# Substitutions in a minibinder against a YokE-like PH domain

A helical tyrosine, offering both an aromatic face and a hydroxyl group, marked the site on the target, a YokE-like PH domain-containing protein from Lysinibacillus. All structures and binding outcomes here were predicted, with no affinity measurements behind them.

Target sequence: MEKTPERQAVIDAKERTKQEDIQQREKYVGTSLYRMNYTFYKPTIHYFESTVQLANEIVLSSLPAEYDFGNSEKKGLLIATNMRVVFVAKKGISQFYKSHYYNYMEGIFLASDGIAQKELTIHTPPLRTTFDDILNDDRLKRFIDVVQKQMQDSKDSRRMTNDKKKLSTSVDPYGDLEKIANLRDKGILTEEEFLEEKKKILG

Starting 72-residue binder: MTLEEFALRLVQLDTNEEKMRLGEQLKRENPELFRMENPDAYWKKKLAAMVAQGKITQAEAQDAFAVLQTVQ

Predicted structure:
């Protein structure tokens, strides 16, 4: 079957768009939802990527979810990134987002929300924020695992920073050498930082 | 309490819970900061100005913004 170069270009462009839609659906919504549900979330995805997403922010997991704000129910995406859990929603001209940064999160909890759904509560004491209408499936389990890892990594980073400060006040040079070796092994110090600190201690 | 006062007081707090309580106090005392159109843009602008004036560091401004986002 022969086609003109112009017709082949149209066919190729349609295939690229189809593959991009499949990738976006898998990234943000999941493969277990009907295609019409993905179409509903396309404006929300665009809003996140064009306006809400920060420089160097990477999406790690995403769920469809609902958030009740006053008397308004917002149907959107709950997105776990390398920086925060952010809820985004866009419908027509209406847009909304709300962020929970990992260093302020002390817990993430699930409760039943009807037959096949869960409520998800983010605990930032003294505050609690609840999202509902979340499908109880493997995607939710992976989302929770991702968030719990990011919360733990955030806590580890603060501990490692405090360990560097404690090192800078030490007066025991041999104990200091052991400490900076441990910090390097934990990934708190780079090799260059380690060698610099070692030089300061040994003179 | 103004947004500027919030940012300056936030710098003095030691725990995340104290910081969240201060954010909640700001929201109660000055709810228009959260009800205006595009509050995130306003917060960024005011915090950037405080950094430029040397009143807070960039890291302190980022921390204040994170609290504002959380209590929003």

Binder helices 2 and 5 met at this tyrosine, target Y104. Helix 2 also covered the target's P125–L127 loop, while helix 5 lay against its Y97–Y101 strand. Each mutant was built on the baseline, the best design up to that point.

## 1. D40->K/T70->V

Binder D40 hydrogen-bonded to target Y97, while T70 touched T124 and bonded to K98 through its backbone. On a quick pass, the pair seemed to hurt predicted binding severely. No reliable pose emerged, so charge reversal and loss of the threonine hydroxyl both remained possible causes.

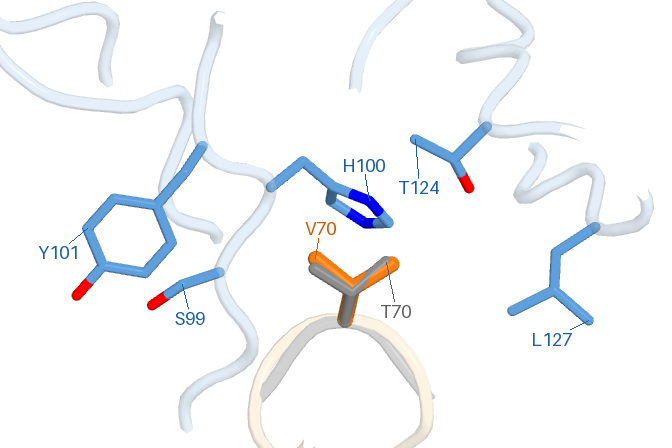
T70->V laid onto the earlier pose, with the old side chain gray, the new one orange, and target S99, H100, Y101, T124 and L127 blue. Each close-up shows one of several predicted models, with close polar atoms joined by dashes; the discussion ignores those that don't recur across predictions.

## 2. E24->L/K44->M

Binder E24 rested on target L127; K44, in helix 4, had no steady partner. Relative to the baseline, the pair was predicted to favor complex formation, and it was carried forward. L24 covered target P126 as well as L127, while M44 only grazed L54. Leucine probably suited this nonpolar loop better than a carboxylate did.

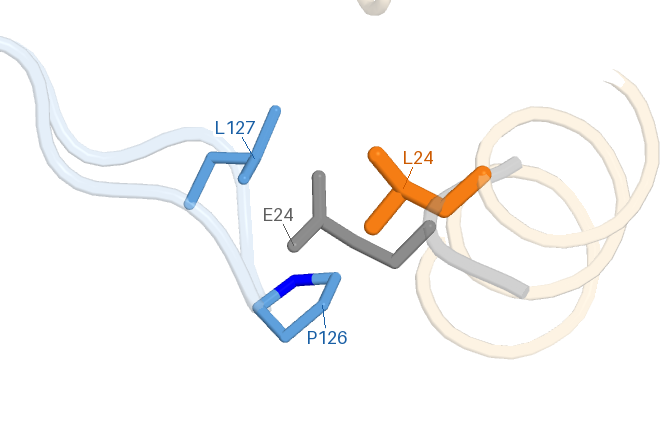
E24->L beside target P126 and L127.

## 3. N16->Y/M20->W/A66->F

Binder N16 bonded to the target's N103 backbone, M20 contacted Y104, T124 and L127, and A66 met Y101. In this binder, the substitutions sharply reduced modelled binding. The complex could not be placed with confidence, perhaps because three aromatic rings overcrowded the interface.

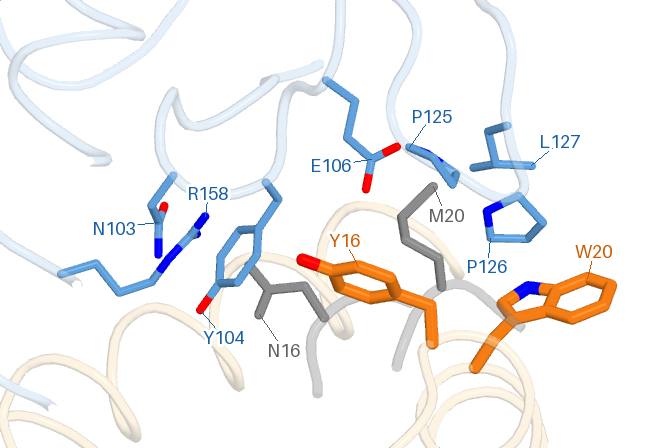
M20->W and N16->Y near target N103, Y104 and P125–L127.

## 4. K19->V/L24->Y

Binder K19 lay against target Y104, and L24 against P126 and L127. A first look suggested a large loss of predicted binding. V19 still met Y104, but Y24 lost L127, and binder E17, M20 and R21 also lost loop contacts. The bulky tyrosine may have pried helix 2 away.

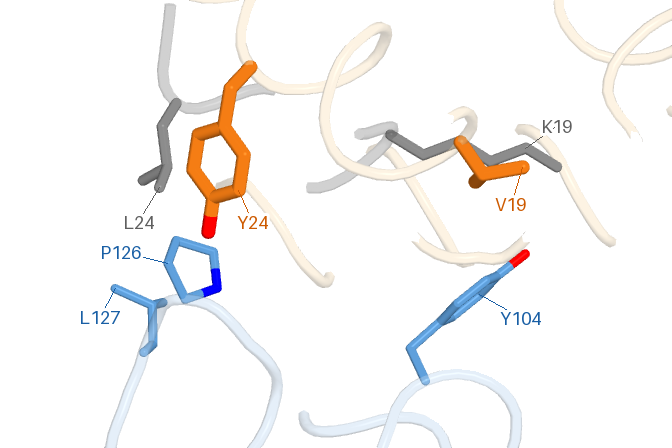
L24->Y and K19->V with target Y104, P126 and L127.

## 5. K19->M/A66->Y/V67->N

Binder K19 and V67 both touched target Y104, and A66 touched Y101. Compared with the baseline, the mutant was computed to strongly disfavor complex formation. In a different pose, Y66 engaged target Y104, P125 and M160, while M19 and N67 had no steady partners. The new ring possibly displaced the original packing.

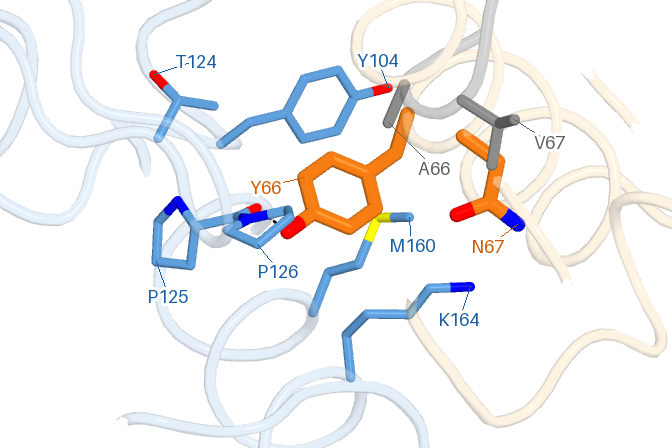
A66->Y and V67->N near target Y104, P125 and M160, with the old binder laid onto the new pose.

## 6. M20->T/Q69->E

Binder M20 spanned target Y104, T124 and L127, and Q69 hydrogen-bonded to R84, Y97 and Y101. These substitutions greatly reduced predicted binding. E69 formed a salt bridge with target R84, but T20 reached only P126 and L127, and binder T70 lost Y101 and T124. Lost packing may have outweighed the new charge pair.

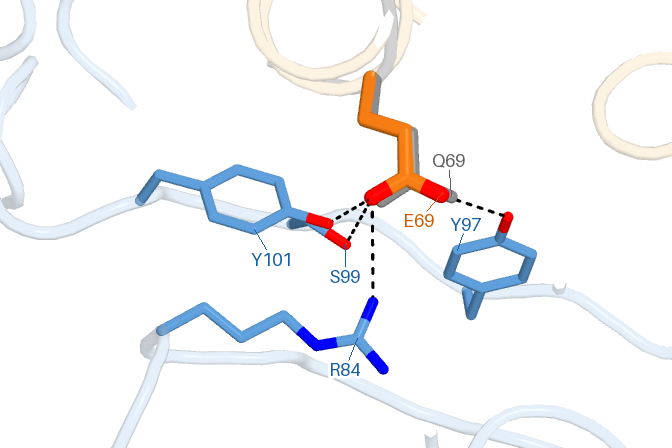
Q69->E among target R84, Y97, S99 and Y101, with the old binder laid onto the new pose.

## 7. K19->P/V71->F

Binder K19 leaned on target Y104, whereas V71 only brushed L127. The pair appeared to hurt modelled binding badly. P19 kept Y104 and F71 settled on L127, but binder N16 and E17 lost their contacts. Proline, lacking a backbone amide hydrogen, plausibly distorted the start of helix 2.

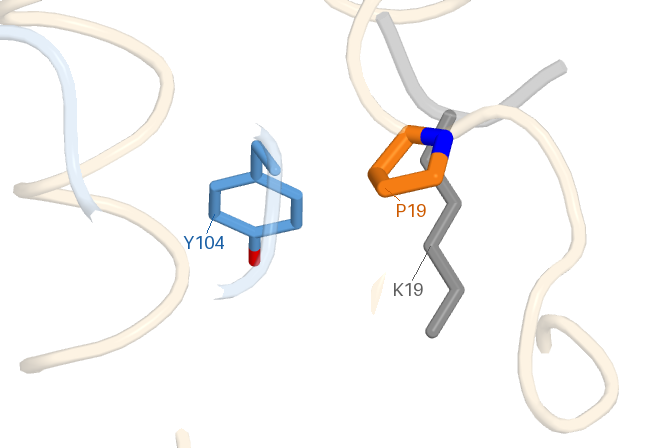
K19->P beside target Y104.

## 8. N16->Q/K19->T

Binder N16 bonded to the target's N103 backbone and, like K19, touched Y104. Against the baseline, complex formation was predicted to be much less favorable. Q16 kept its partners and added target R158, but T19 scarcely reached Y104, and binder D63 lost its bond to that tyrosine. A short, branched residue at 19 probably covered the ring poorly.

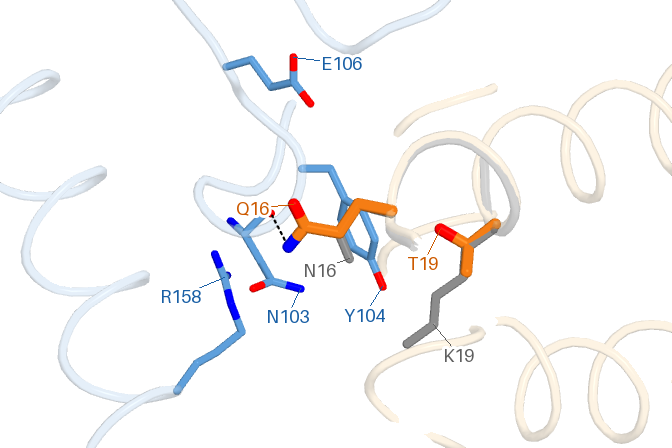
N16->Q and K19->T with target N103, Y104 and R158.

## 9. V11->I/L24->E/Q62->M

Binder L24 covered target P126 and L127; V11 and Q62 made no lasting contact. In this binder, the changes reduced computed binding. E24 retained only L127, and I11 and M62 stayed off the target. Because M44 was still present, this reversal suggested that leucine drove the gain in mutant 2, although it did not isolate the effect.

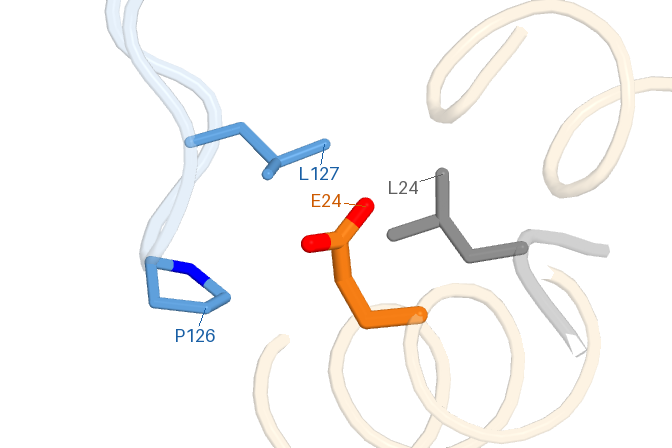
L24->E beside target P126 and L127.

## 10. L24->P/V67->Y

Binder L24 sat on the target's P126 and L127, and V67 on Y104. A quick assessment indicated far weaker predicted binding. No dependable pose was found. Proline may have broken helix 2, or tyrosine may have crowded target Y104.

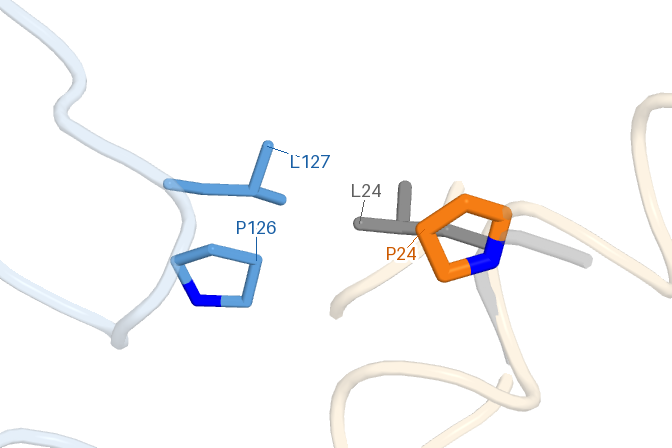
L24->P laid onto the earlier pose, near target P126 and L127.

## 11. M20->E/F65->L/Q69->E

Binder M20 contacted target Y104, T124 and L127, F65 skimmed L54 and Y101, and Q69 bonded to R84, Y97 and Y101. Relative to the baseline, the mutant was expected to disfavor association heavily. Its placement was uncertain, but a carboxylate in methionine's largely nonpolar niche was a plausible cost.

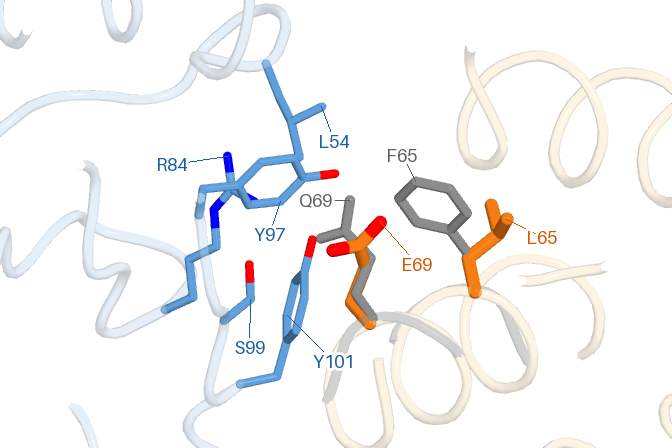
Q69->E and F65->L laid onto the earlier pose, near target L54, R84, Y97 and Y101.

## 12. N16->E/D63->Y

Binder N16 and D63 hydrogen-bonded to the target's N103 backbone and to Y104, respectively. Replacing them cut predicted binding steeply. No convincing complex formed, possibly because glutamate lacks asparagine's hydrogen-bond donor and tyrosine is much larger than aspartate.

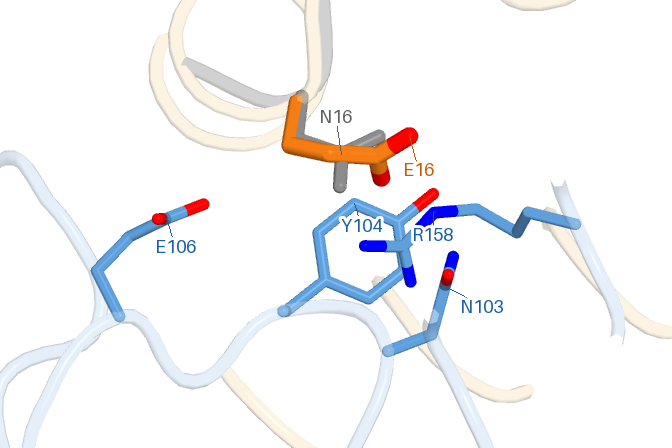
N16->E laid onto the earlier pose, near target N103, Y104, E106 and R158.

## 13. N16->S/K19->E

Binder N16 and K19 both adjoined target Y104, with N16 also holding the N103 backbone. On first inspection, modelled binding suffered greatly. The pose was unresolved. Serine may have been too short for the backbone bond, and target E106 may have repelled the new glutamate.

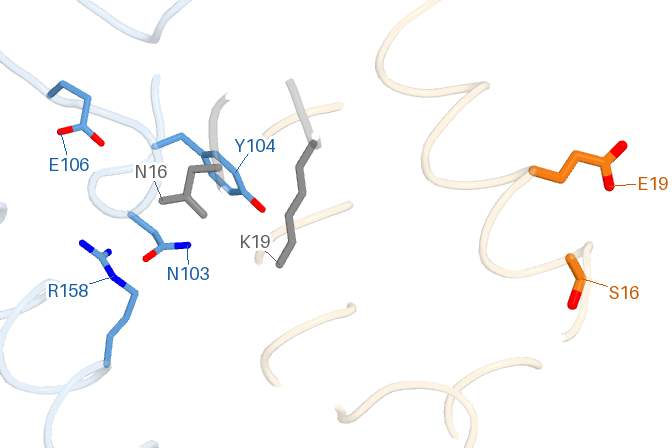
N16->S and K19->E laid onto the earlier pose, near target N103, Y104 and E106.

## 14. E17->G/D40->S/V71->Q

Binder E17 touched target P125, D40 bonded to Y97, and V71 grazed L127. Compared with the baseline, this set was predicted to favor the complex, and it became the new baseline. The pose shifted: S40 rested against target Y97, G17 lightly met P125 and P126, and Q71 brushed K98 and L127. Removing two carboxylates may have eased the fit, though no single substitution could be credited.

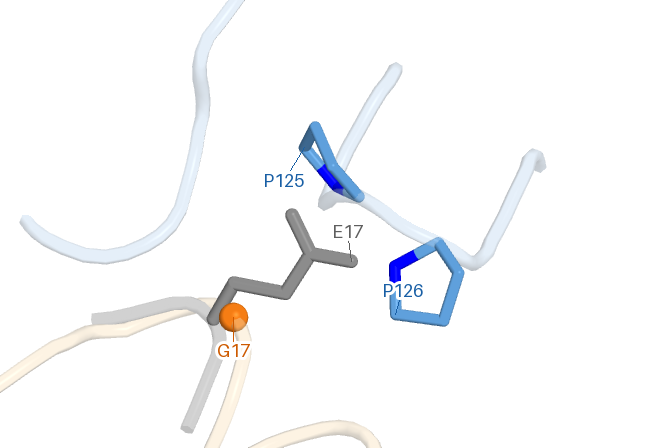
E17->G beside target P125 and P126.

## 15. R21->I/F65->L

Binder R21 lay on target P126, and F65 made marginal contact with Y97 and Y101. In this binder, the pair lowered predicted binding drastically. I21 kept P126, L65 had no steady partner, and binder Q69 traded a bond to the target's S99 backbone for one to Y97. These small changes did not explain the loss.

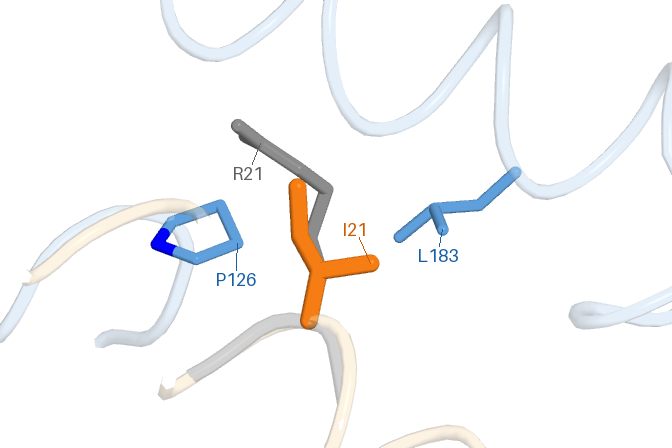
R21->I near target P126 and L183, with the old binder laid onto the new pose.

## 16. L24->D/V67->K/Q72->K

Binder L24, V67 and the terminal Q72 touched target L127, Y104 and F96, respectively. A quick pass pointed to severe harm to computed binding. No trustworthy pose remained, probably because charged groups now faced nonpolar or aromatic surfaces.

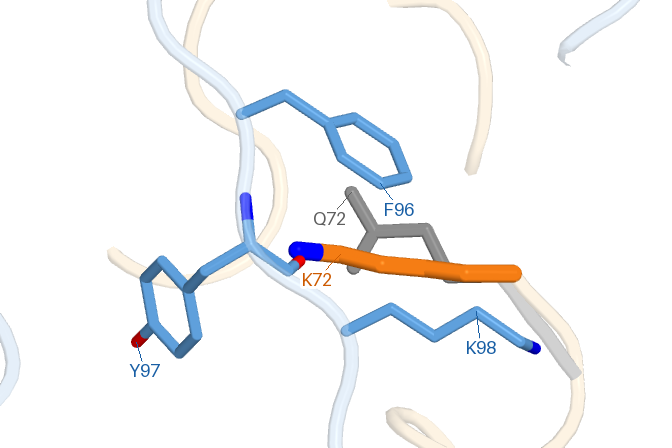
Q72->K laid onto the earlier pose, near target F96, Y97 and K98.

## 17. K19->R/F65->N

Binder K19 rested on target Y104, while F65 hardly reached Y97 and Y101. Relative to the baseline, the pair was predicted to favor complex formation and was kept. R19 stayed on Y104, N65 made no steady contact, and the pose shifted. Binder D63 left Y104, but E37 gained a salt bridge to target K74 and a hydrogen bond to S94, and N38 bonded to Y47. Recruiting this binder loop may have supplied the gain.

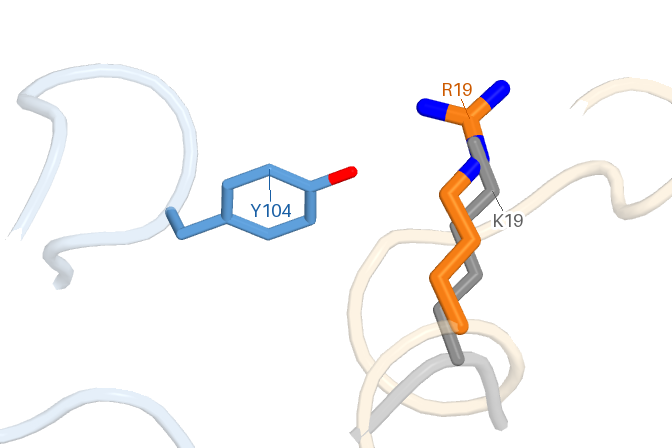
K19->R beside target Y104.

## Final design and target preferences

Mutant 17 was the best overall, with far better predicted binding than the start. It carried E17->G/K19->R/E24->L/D40->S/K44->M/F65->N/V71->Q, and its interface was modelled with confidence.

Final sequence: MTLEEFALRLVQLDTNGERMRLGLQLKRENPELFRMENPSAYWMKKLAAMVAQGKITQAEAQDANAVLQTQQ

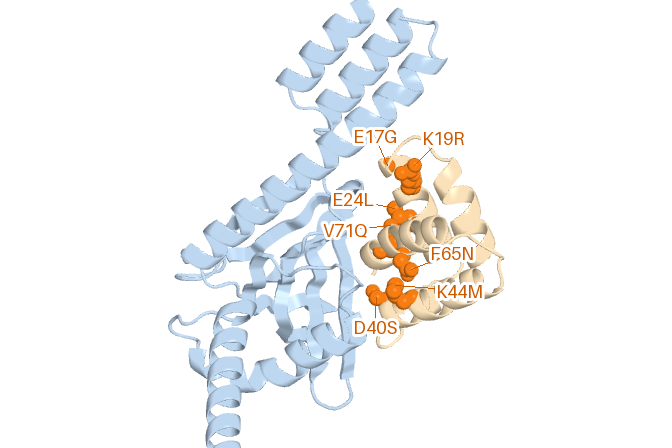
The final complex, with the target pale blue, the binder pale orange and side chains that differ from the start as orange spheres.

The predictions favored surrounding target Y104 with binder N16, whose amide suited the N103 backbone, a long basic residue at 19, methionine at 20, and compact nonpolar residues at 66 and 67. Leucine was preferred at binder position 24, although its loop contacts did not persist in the final pose.

Along the target's S94–S99 strand, the favored design relied on hydrogen bonds from binder E37, N38, S40, Q69, T70 and Q72, many involving backbone atoms. Binder P39 added packing against target F69.

Since substitutions always came in groups, individual penalties remained inferences. The predictions argued against proline in helix 2, aromatic bulk at binder positions 16, 20, 24, 63, 66 or 67, loss of the basic side chain at 19, and acidic residues at 16, 20, 24 or 69.